Biochemist: How does a binder grip a surface of exposed methionines and branched hydrocarbon side chains, interspersed with polar groups that are costly to strip of water?

Structural biologist: That is the problem posed by this site, several strands and a loop on the plasmid replication, integration and excision activator from the Terrabacteria group. All structures here are predicted, and every outcome is computed from them, not measured.

Biochemist: The target sequence is: MPAIFHVDQAATFSMVMFLSSAPKMQFGTQQQDTAKDGTPKWEVQVVASFTQFGRTENEILKVGVLSHTDPAKPLNGMPQPVELAGFRVGVTPAEKRTDRNGNEKIMGGTAWYQADEIRPLSGVPTSRKAAASQEG

The starting helical minibinder is: SRRRRKRRIFRRFLRELLRLLREGKESGDPELYRRAARVLREFLRVAFENGFSPRYVNMVMKMLMKFFAAENDPEKLEDFIEFLEEVLEDE

Predicted starting complex, target first:
């Protein structure tokens, strides 16, 4: 059974920045894929920053979200820091398999990301945003 | 060379970004700011797809942070424009 791990975003990443959201299409079609209960699937791209061995690394993560509406609607299409509610990673276990020629090959060991919601990072002042709109 | 091509691509994105931000600042048209966001997303995509060095990717990340901070903040927008002008001169 694959293991699913909930991610402490703040402990893992120094920054998670929203880039885009798109419907996740069924392979080879123009039809949005759905969960078993019919809930539409979305793929949200973020760029995540983290420090590894004293260096800043950046990675694009494709985060699956199940939602009846575009989960990035509150973000108004703007790149910005986000919180991934229910952020989790699933890992398919690596397995050794022997091919037709007797060679060992490692299969699996892949990771996939999911979240329940994508929210603007708390701490963005609403009054500052409203005041700037009035000025400009 | 590949290095010259990547520098040329980087400079092209900076010039387009600057043009949109300057025009958006003067006109007050929020659509120009949204177009600038699309330019930044495209630049990041191009940087990853073409294997730009970590230095360039870290610079684009810094631009994204400054871009977000400048939303609805005229002083920070001016600072961001000045920052981009300096980057363009150094490249």
């Amino acid at each position: 059974m694959p293991a699913i791990f909930h991610v402490d975003q703040a402990a893992t990443f120094s920054m998670v920045m929203f880039l885009s959201s798109a419907p996740k299409m069924q392979f080879g079609t123009q039809q949005q894929d759905t969960a078993k209960d019919g809930t539409p699937k979305w793929e949200v791209q973020v760029v995540a920053s983290f420090t590894q061995f004293g260096r800043t690394e950046n990675e694009i993560l494709k985060v699956g979200v199940l939602s009846h509406t575009d989960p990035a609607k509150p973000l108004n299409g703007m790149p910005q820091p986000v919180e991934l509610a229910g952020f989790r990673v699933g890992v398919t276990p690596a397995e050794k398999r022997t091919d037709r020629n007797g060679n060992e090959k490692i299969m699996g060991g892949t990771a996939w990301y999911q979240a329940d919601e994508i929210r603007p990072l708390s701490g963005v002042p609403t009054s500052r945003k409203a005041a700037a709109s009035q000025e400009g | 060379s590949r290095r010259r091509r990547k520098r040329r691509i980087f400079r092209r994105f900076l010039r387009e970004l600057l043009r949109l931000l300057r025009e958006g600042k003067e006109s007050g048209d929020p659509e120009l700011y949204r177009r600038a966001a699309r330019v930044l997303r495209e630049f990041l995509r191009v940087a990853f797809e073409n294997g730009f060095s970590p230095r360039y990717v870290n610079m684009v990340m810094k631009m994204l942070m400054k871009f977000f901070a400048a939303e609805n903040d005229p002083e920070k927008l001016e600072d961001f424009i000045e920052f981009l002008e300096e980057v363009l001169e150094d490249e």

Where do they meet?

Structural biologist: On the binder's second helix, Tyr33 and Ala37 meet target Met78 and Pro79, while Arg41, Leu44 and Phe48 span target Leu19, Val47 and Asn58 through Ile60. On its third helix, Met61 meets target Val47, Met65 covers target Met15 and Met17, and Leu64, Phe67 and Phe68 line the target from Met78 to Pro81.

Biochemist: What happens with the binder swaps F48L, N58D and E71A?

Structural biologist: They are predicted to be tolerated, with no gain, so the starting design stays. Leu48 keeps only target Ile60 of the ring's partners, Asp58 loses the hydrogen bond to target Asn58, and loop residue 71 still just grazes target Met78. Neither ring nor bond seems essential.

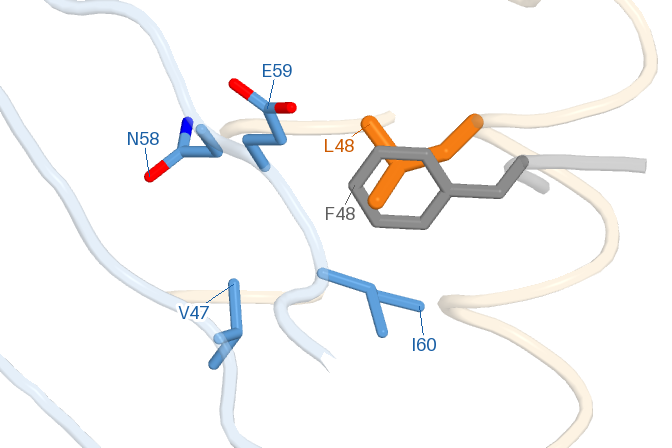
F48L is shown beside target Val47, Asn58, Glu59 and Ile60, with the old side chain gray, the new one orange and target residues blue. Here and below, any dashes link polar atoms that lie close in one sampled model; a bond that most other predictions lack is treated as absent in the text.

Biochemist: What about G28Q with A37I?

Structural biologist: The modelled interface deteriorates sharply, and the binder cannot be placed reliably. Ala37 lies against target Pro79, where isoleucine may be too bulky. Gly28 makes no steady contact, but replacing it could strain the binder's loop.

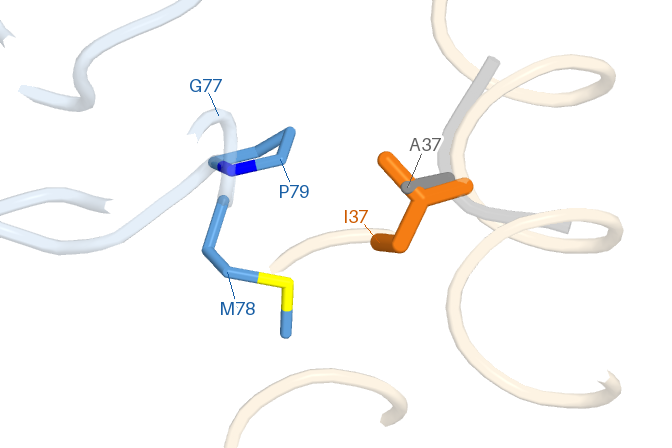
A37I appears with target Gly77, Met78 and Pro79.

Biochemist: And F48W, M65G and E71Y?

Structural biologist: That candidate is computed to be highly unfavorable. Trp48 loses target Val47, and Gly65 merely brushes target Met17, giving up Met15 and Pro81. Tyr71 reaches target Met78 and Ser127, but Tyr33 leaves Met78. Glycine may also loosen the third helix.

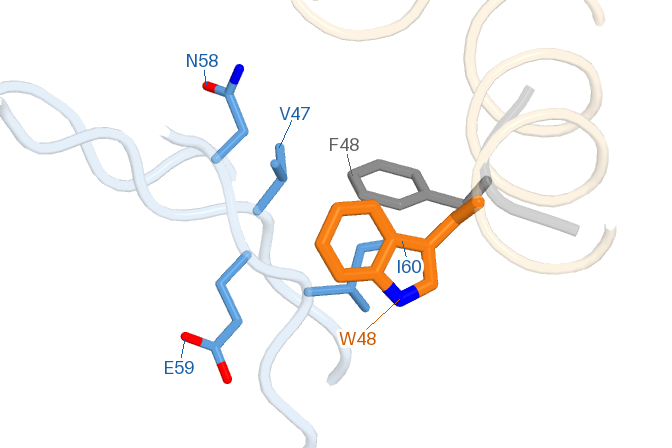
F48W appears with target Val47, Asn58, Glu59 and Ile60.

Biochemist: How do A37D, R41N and N72S fare?

Structural biologist: They are predicted to be very damaging, leaving no trustworthy complex. Arg41 ordinarily leans on target Leu19 and hydrogen-bonds to the Gly77 backbone. Short, polar asparagine may replace neither role, and Asp37 would bring charge beside target Pro79. Loop residue Asn72 has no steady partner to lose.

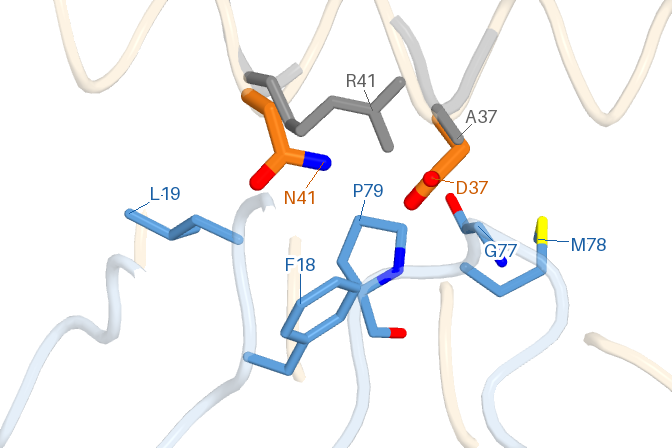
R41N and A37D are overlaid on the earlier pose near target Leu19, Gly77 and Pro79.

Biochemist: What of G28W, R41K and L64Y?

Structural biologist: The modelled interface deteriorates badly, and the binder's position becomes uncertain. Lysine retains the charge at 41 but not arginine's shape, tyrosine may crowd Leu64's place against target Pro79, and the loop loses its glycine. Any could be responsible.

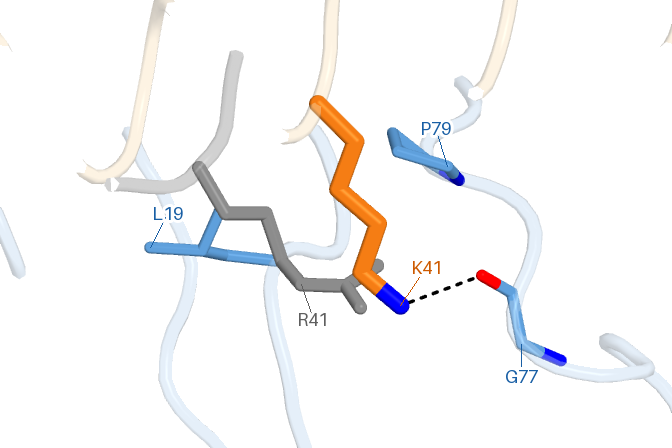
R41K is drawn with target Leu19, Gly77 and Pro79.

Biochemist: Suppose we take M61F, F67L and P74L.

Structural biologist: These are predicted to be severely harmful, with no dependable docking. A rigid ring may fit target Val47 less well than flexible Met61, and leucine offers target Met78 less surface than Phe67. Pro74, in the fourth helix, has no steady contact but may shape the fold.

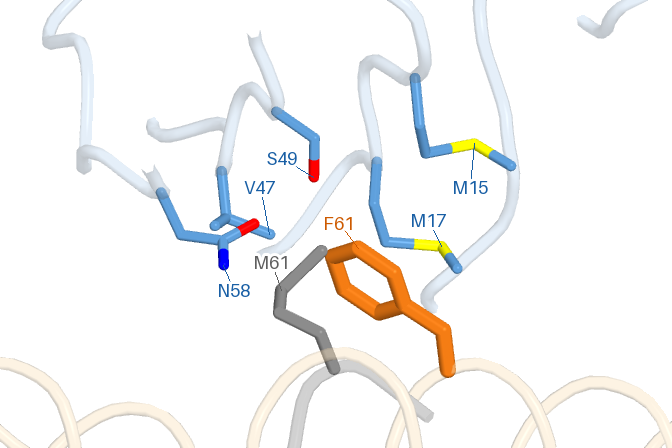
M61F is drawn with target Met15, Met17, Val47 and Asn58.

Biochemist: What do F68Y and N72Y do?

Structural biologist: The pair is computed to be unfavorable. Tyr68 keeps target Gln80, Pro81 and Val124, and Tyr72 gains target Pro125, though Tyr33 loses Met78. Partly burying the hydroxyl at 68 might cost something, but the contacts give no clear explanation.

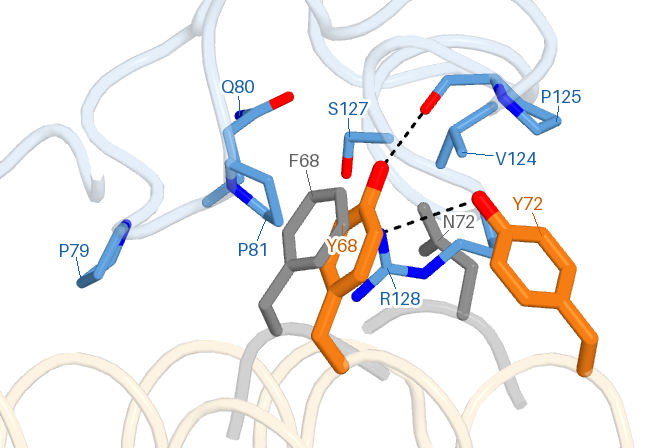
F68Y and N72Y appear with target Gln80, Pro81, Val124 and Pro125.

Biochemist: And L44K with F48Y?

Structural biologist: They are predicted to be highly damaging, and no convincing arrangement emerges. Leu44 sits on target Leu19 and Val47, where lysine would probably bury an unpaired charge. Tyr48 adds a hydroxyl near the same oily patch.

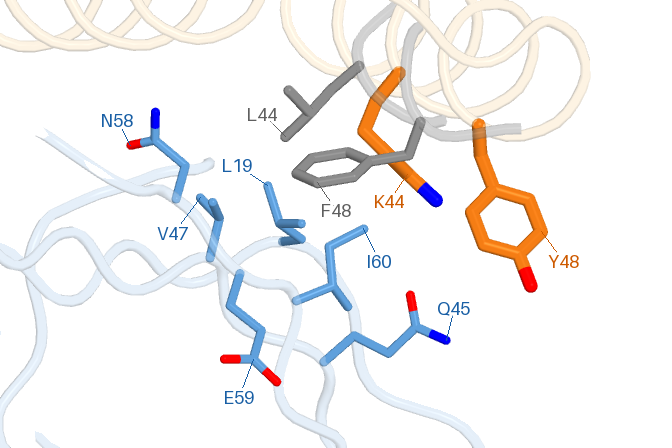
F48Y and L44K are overlaid on the earlier pose near target Leu19, Val47 and Ile60.

Biochemist: How about F48I, F67L and F68E?

Structural biologist: The modelled interface deteriorates greatly, leaving the binder's placement in doubt. Rings that cover target Ile60, Met78 and Pro81 all go at once. Glutamate against Pro81 looks a poor chemical match, though its effect isn't isolated.

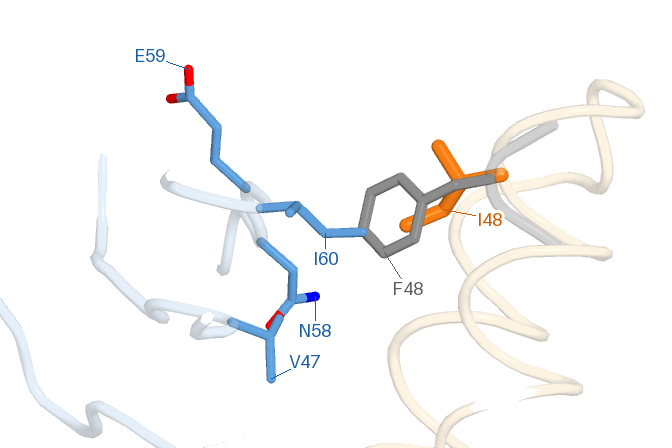
F48I is overlaid on the earlier pose near target Val47, Asn58, Glu59 and Ile60.

Biochemist: What comes of F48W, M65F and F67Y?

Structural biologist: This candidate is computed to be very unfavorable and lacks a credible docked structure. Each swap adds bulk at a contact, so crowding is plausible, for instance where Met65 fits against target Met15, Met17 and Pro81.

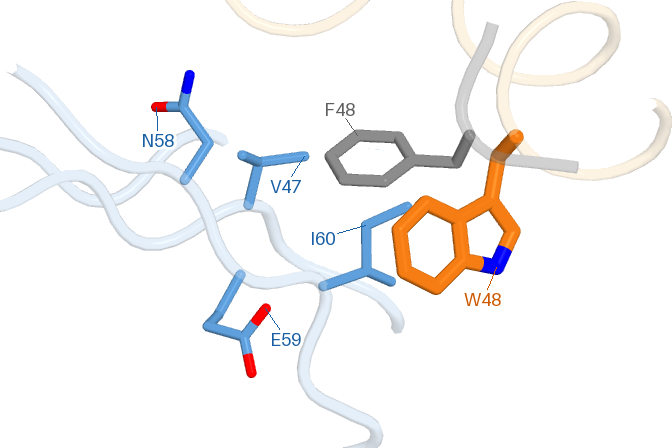
F48W is shown beside target Val47, Asn58, Glu59 and Ile60.

Biochemist: Consider G28L with M61I.

Structural biologist: The pair is predicted to be harmful. Ile61 still meets target Val47, and Leu28, like glycine, finds no steady partner, so contacts don't explain it. Every candidate replacing Gly28 has lost ground, hinting at a cost within the binder's loop.

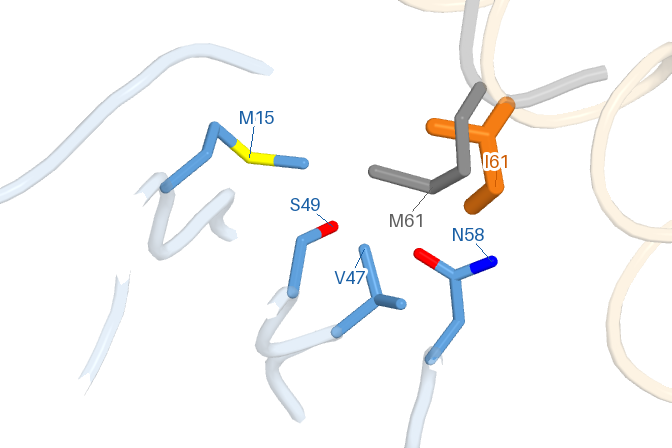
M61I is shown beside target Met15, Val47, Ser49 and Asn58.

Biochemist: And M61V with M65E?

Structural biologist: They are predicted to be harmless but no advance, and the starting design remains the best design so far. Val61 trades target Val47 for Asn58, while Glu65 only skims target Met15 and Met17. Perhaps its charge stays exposed to water; neither binder methionine appears indispensable.

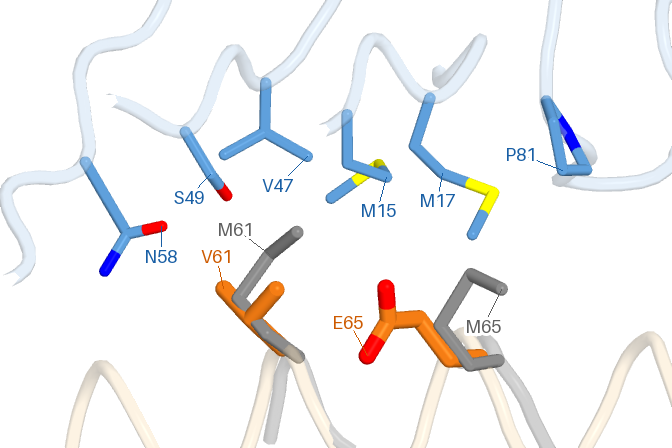
M61V and M65E appear with target Met15, Met17, Val47 and Asn58.

Biochemist: What about L44F and F68Y?

Structural biologist: The modelled interface deteriorates. Phe44 adds target Ile60, and Met61 spreads onto target Met15, Met17 and Asn58. However, Phe48 loses target Val47 and Asn58, Ala37 loses Pro79, and Tyr68 loses Val124. The ring at 44 may displace its neighbors, though F68Y has accompanied a decline before.

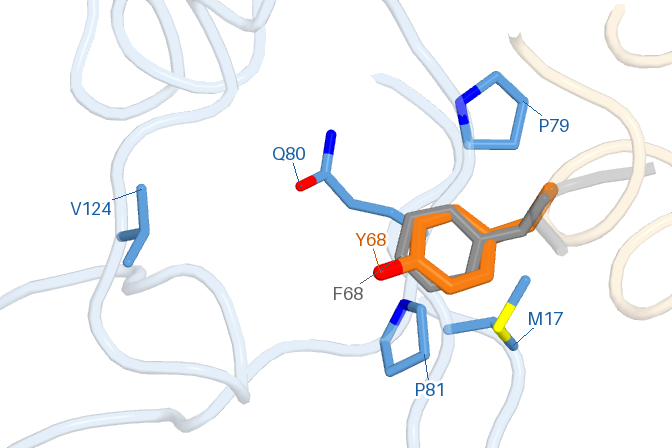
F68Y is drawn with target Pro79, Gln80, Pro81 and Val124.

Biochemist: How do Y33F, L64Y and N72Q turn out?

Structural biologist: They are predicted to be strongly damaging, with no reliable fit to the target. Phe33 merely drops a hydroxyl near target Met78, and Gln72 lengthens a loop side chain. Tyr64 has now featured in two steep declines, suggesting limited room beside target Pro79.

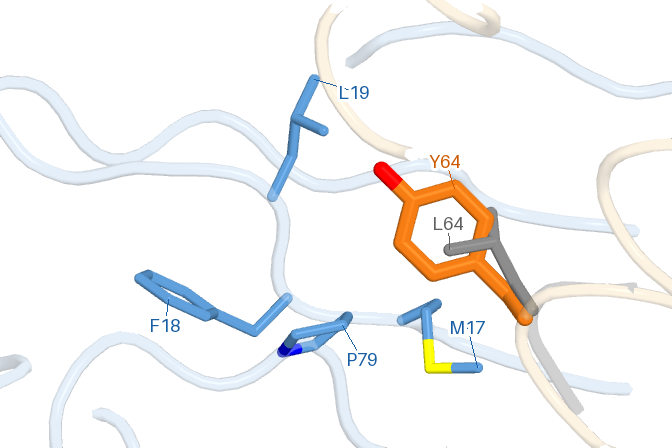
L64Y is drawn with target Met17, Leu19 and Pro79.

Biochemist: What do P30E and R45I do?

Structural biologist: The modelled interface improves, making this the best design so far. Both lie in the second helix, where neither original residue has a steady target contact. Glu30 still has none, while Ile45 lightly touches target Gln45 and Ile60. It may extend the nonpolar face, or Glu30 may help the helix; such faint contacts cannot settle it.

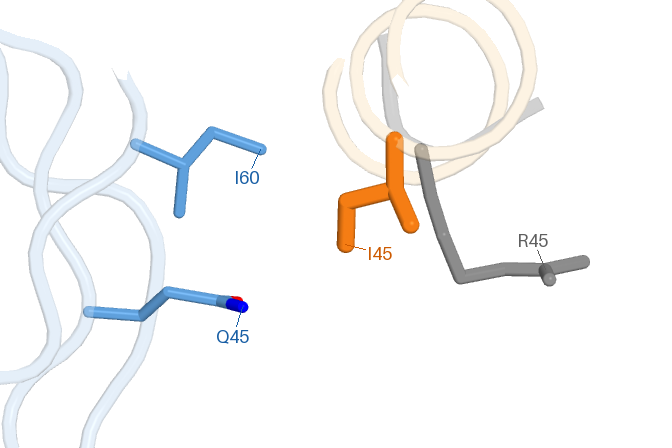
R45I appears with target Gln45 and Ile60.

Biochemist: On that background, what about Y33W and L44I?

Structural biologist: They are predicted to be advantageous, and both carry forward. In the preceding design Tyr33 has no steady partner, whereas Trp33 rests on target Met78. Ile44 keeps target Leu19 but loses Val47, and Leu64 leaves target Met17. A broad ring suits methionine's polarizable sulfur, which may outweigh those losses, though neither swap is tested alone.

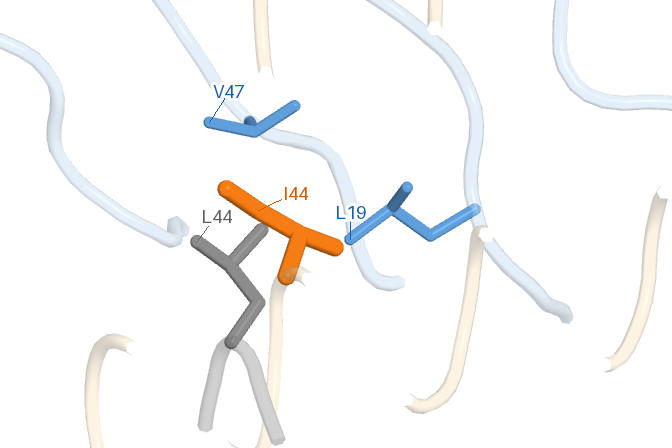
L44I appears with target Leu19 and Val47.

Biochemist: And A37K, P74F and L77Q?

Structural biologist: This candidate is computed to be strongly unfavorable, and its docking is unresolved. Ala37 now nestles against target Met78 and Pro79, probably leaving little room for lysine. The fourth-helix swaps remove no steady target contact but could weaken the fold.

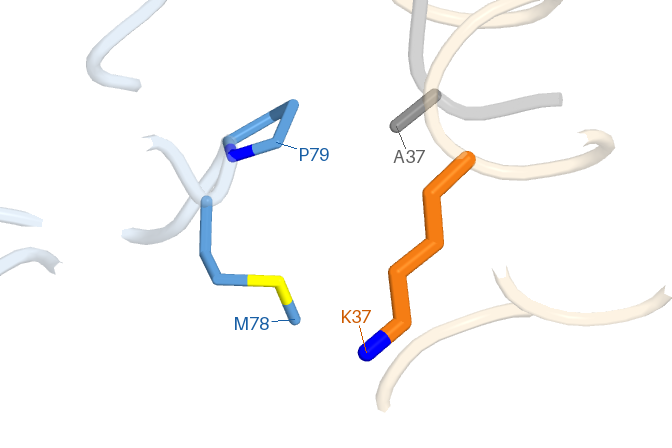
A37K is shown beside target Met78 and Pro79.

Biochemist: What happens with E71D and N72D?

Structural biologist: They are predicted to be tolerated, without benefit, and are not kept. The original loop residues only graze the target's tail. Asp71 meets target Ser127 and forms a salt bridge with Arg128, which Asp72 brushes. Such an exposed charge pair may gain little in competition with water.

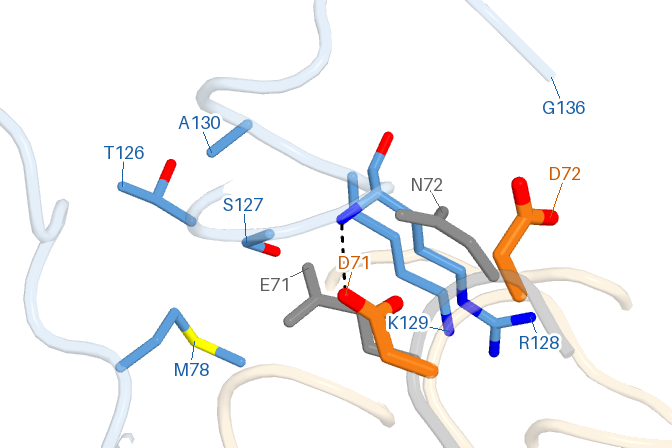
E71D and N72D appear with target Thr126, Ser127, Arg128 and Lys129.

Biochemist: What of R41I, I44V and F48V?

Structural biologist: The modelled interface improves, and all are kept. Ile41 gives up the hydrogen bond to target Gly77 but touches both Leu19 and Pro79. Val44 shifts from target Leu19 to Val47, while Val48 loses Val47 and holds Asn58 through Ile60. Binder Arg34 now meets target Met78 and hydrogen-bonds to Asn76, including its backbone. The Ala37 contact with Pro79, the Phe67 contact with Met78 and the bond between the two Asn58 residues disappear. Smaller side chains may let the helix settle differently, but no single swap can take the credit.

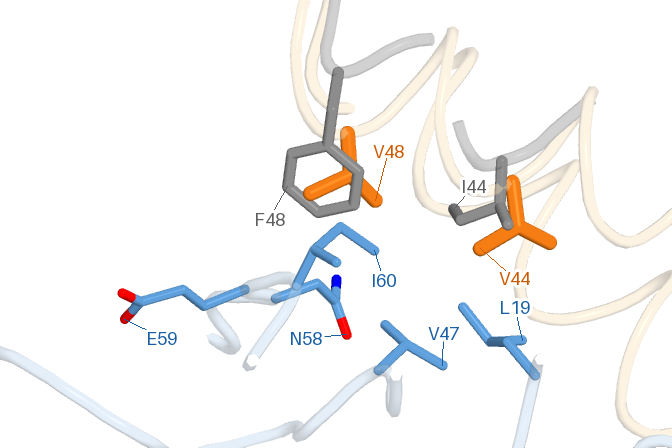
F48V and I44V appear with target Leu19, Val47, Asn58 and Ile60.

Biochemist: Which design is best overall?

Structural biologist: That last candidate, carrying P30E, Y33W, R41I, L44V, R45I and F48V. Its interface is confidently modelled and predicted to be far better than the starting one.

Its sequence is: SRRRRKRRIFRRFLRELLRLLREGKESGDEELWRRAARVLIEFVIVAVENGFSPRYVNMVMKMLMKFFAAENDPEKLEDFIEFLEEVLEDE

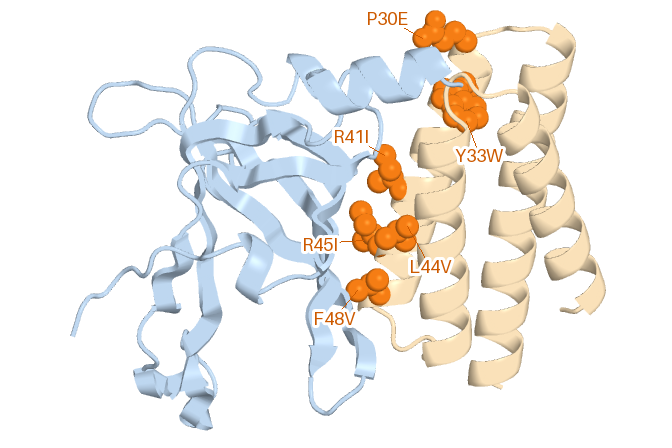
The final complex shows the target in pale blue, the binder in pale orange and side chains differing from the start as orange spheres.

Biochemist: So what does this target want from a binder?

Structural biologist: The predictions favor compact, branched nonpolar side chains at binder positions 41, 44, 45 and 48, covering target Leu19, Val47, Ile60 and Pro79. At the target's loop, they favor Trp33 and small Ala37 against Met78, with Arg34 supplying hydrogen bonds to Asn76. The third helix keeps Leu64, Phe67 and Phe68 along target Pro79 to Pro81, while binder Met61 and Met65, over target Val47, Met15 and Met17, allow some variation.

The predictions disfavor bulk or charge at 37, lysine or phenylalanine at 44, larger rings at 48, tyrosine at 64, and replacing Gly28, Phe67 or Phe68. A salt bridge to the target's tail brings no computed gain. Because every swap comes with others, these preferences are inferences from combinations.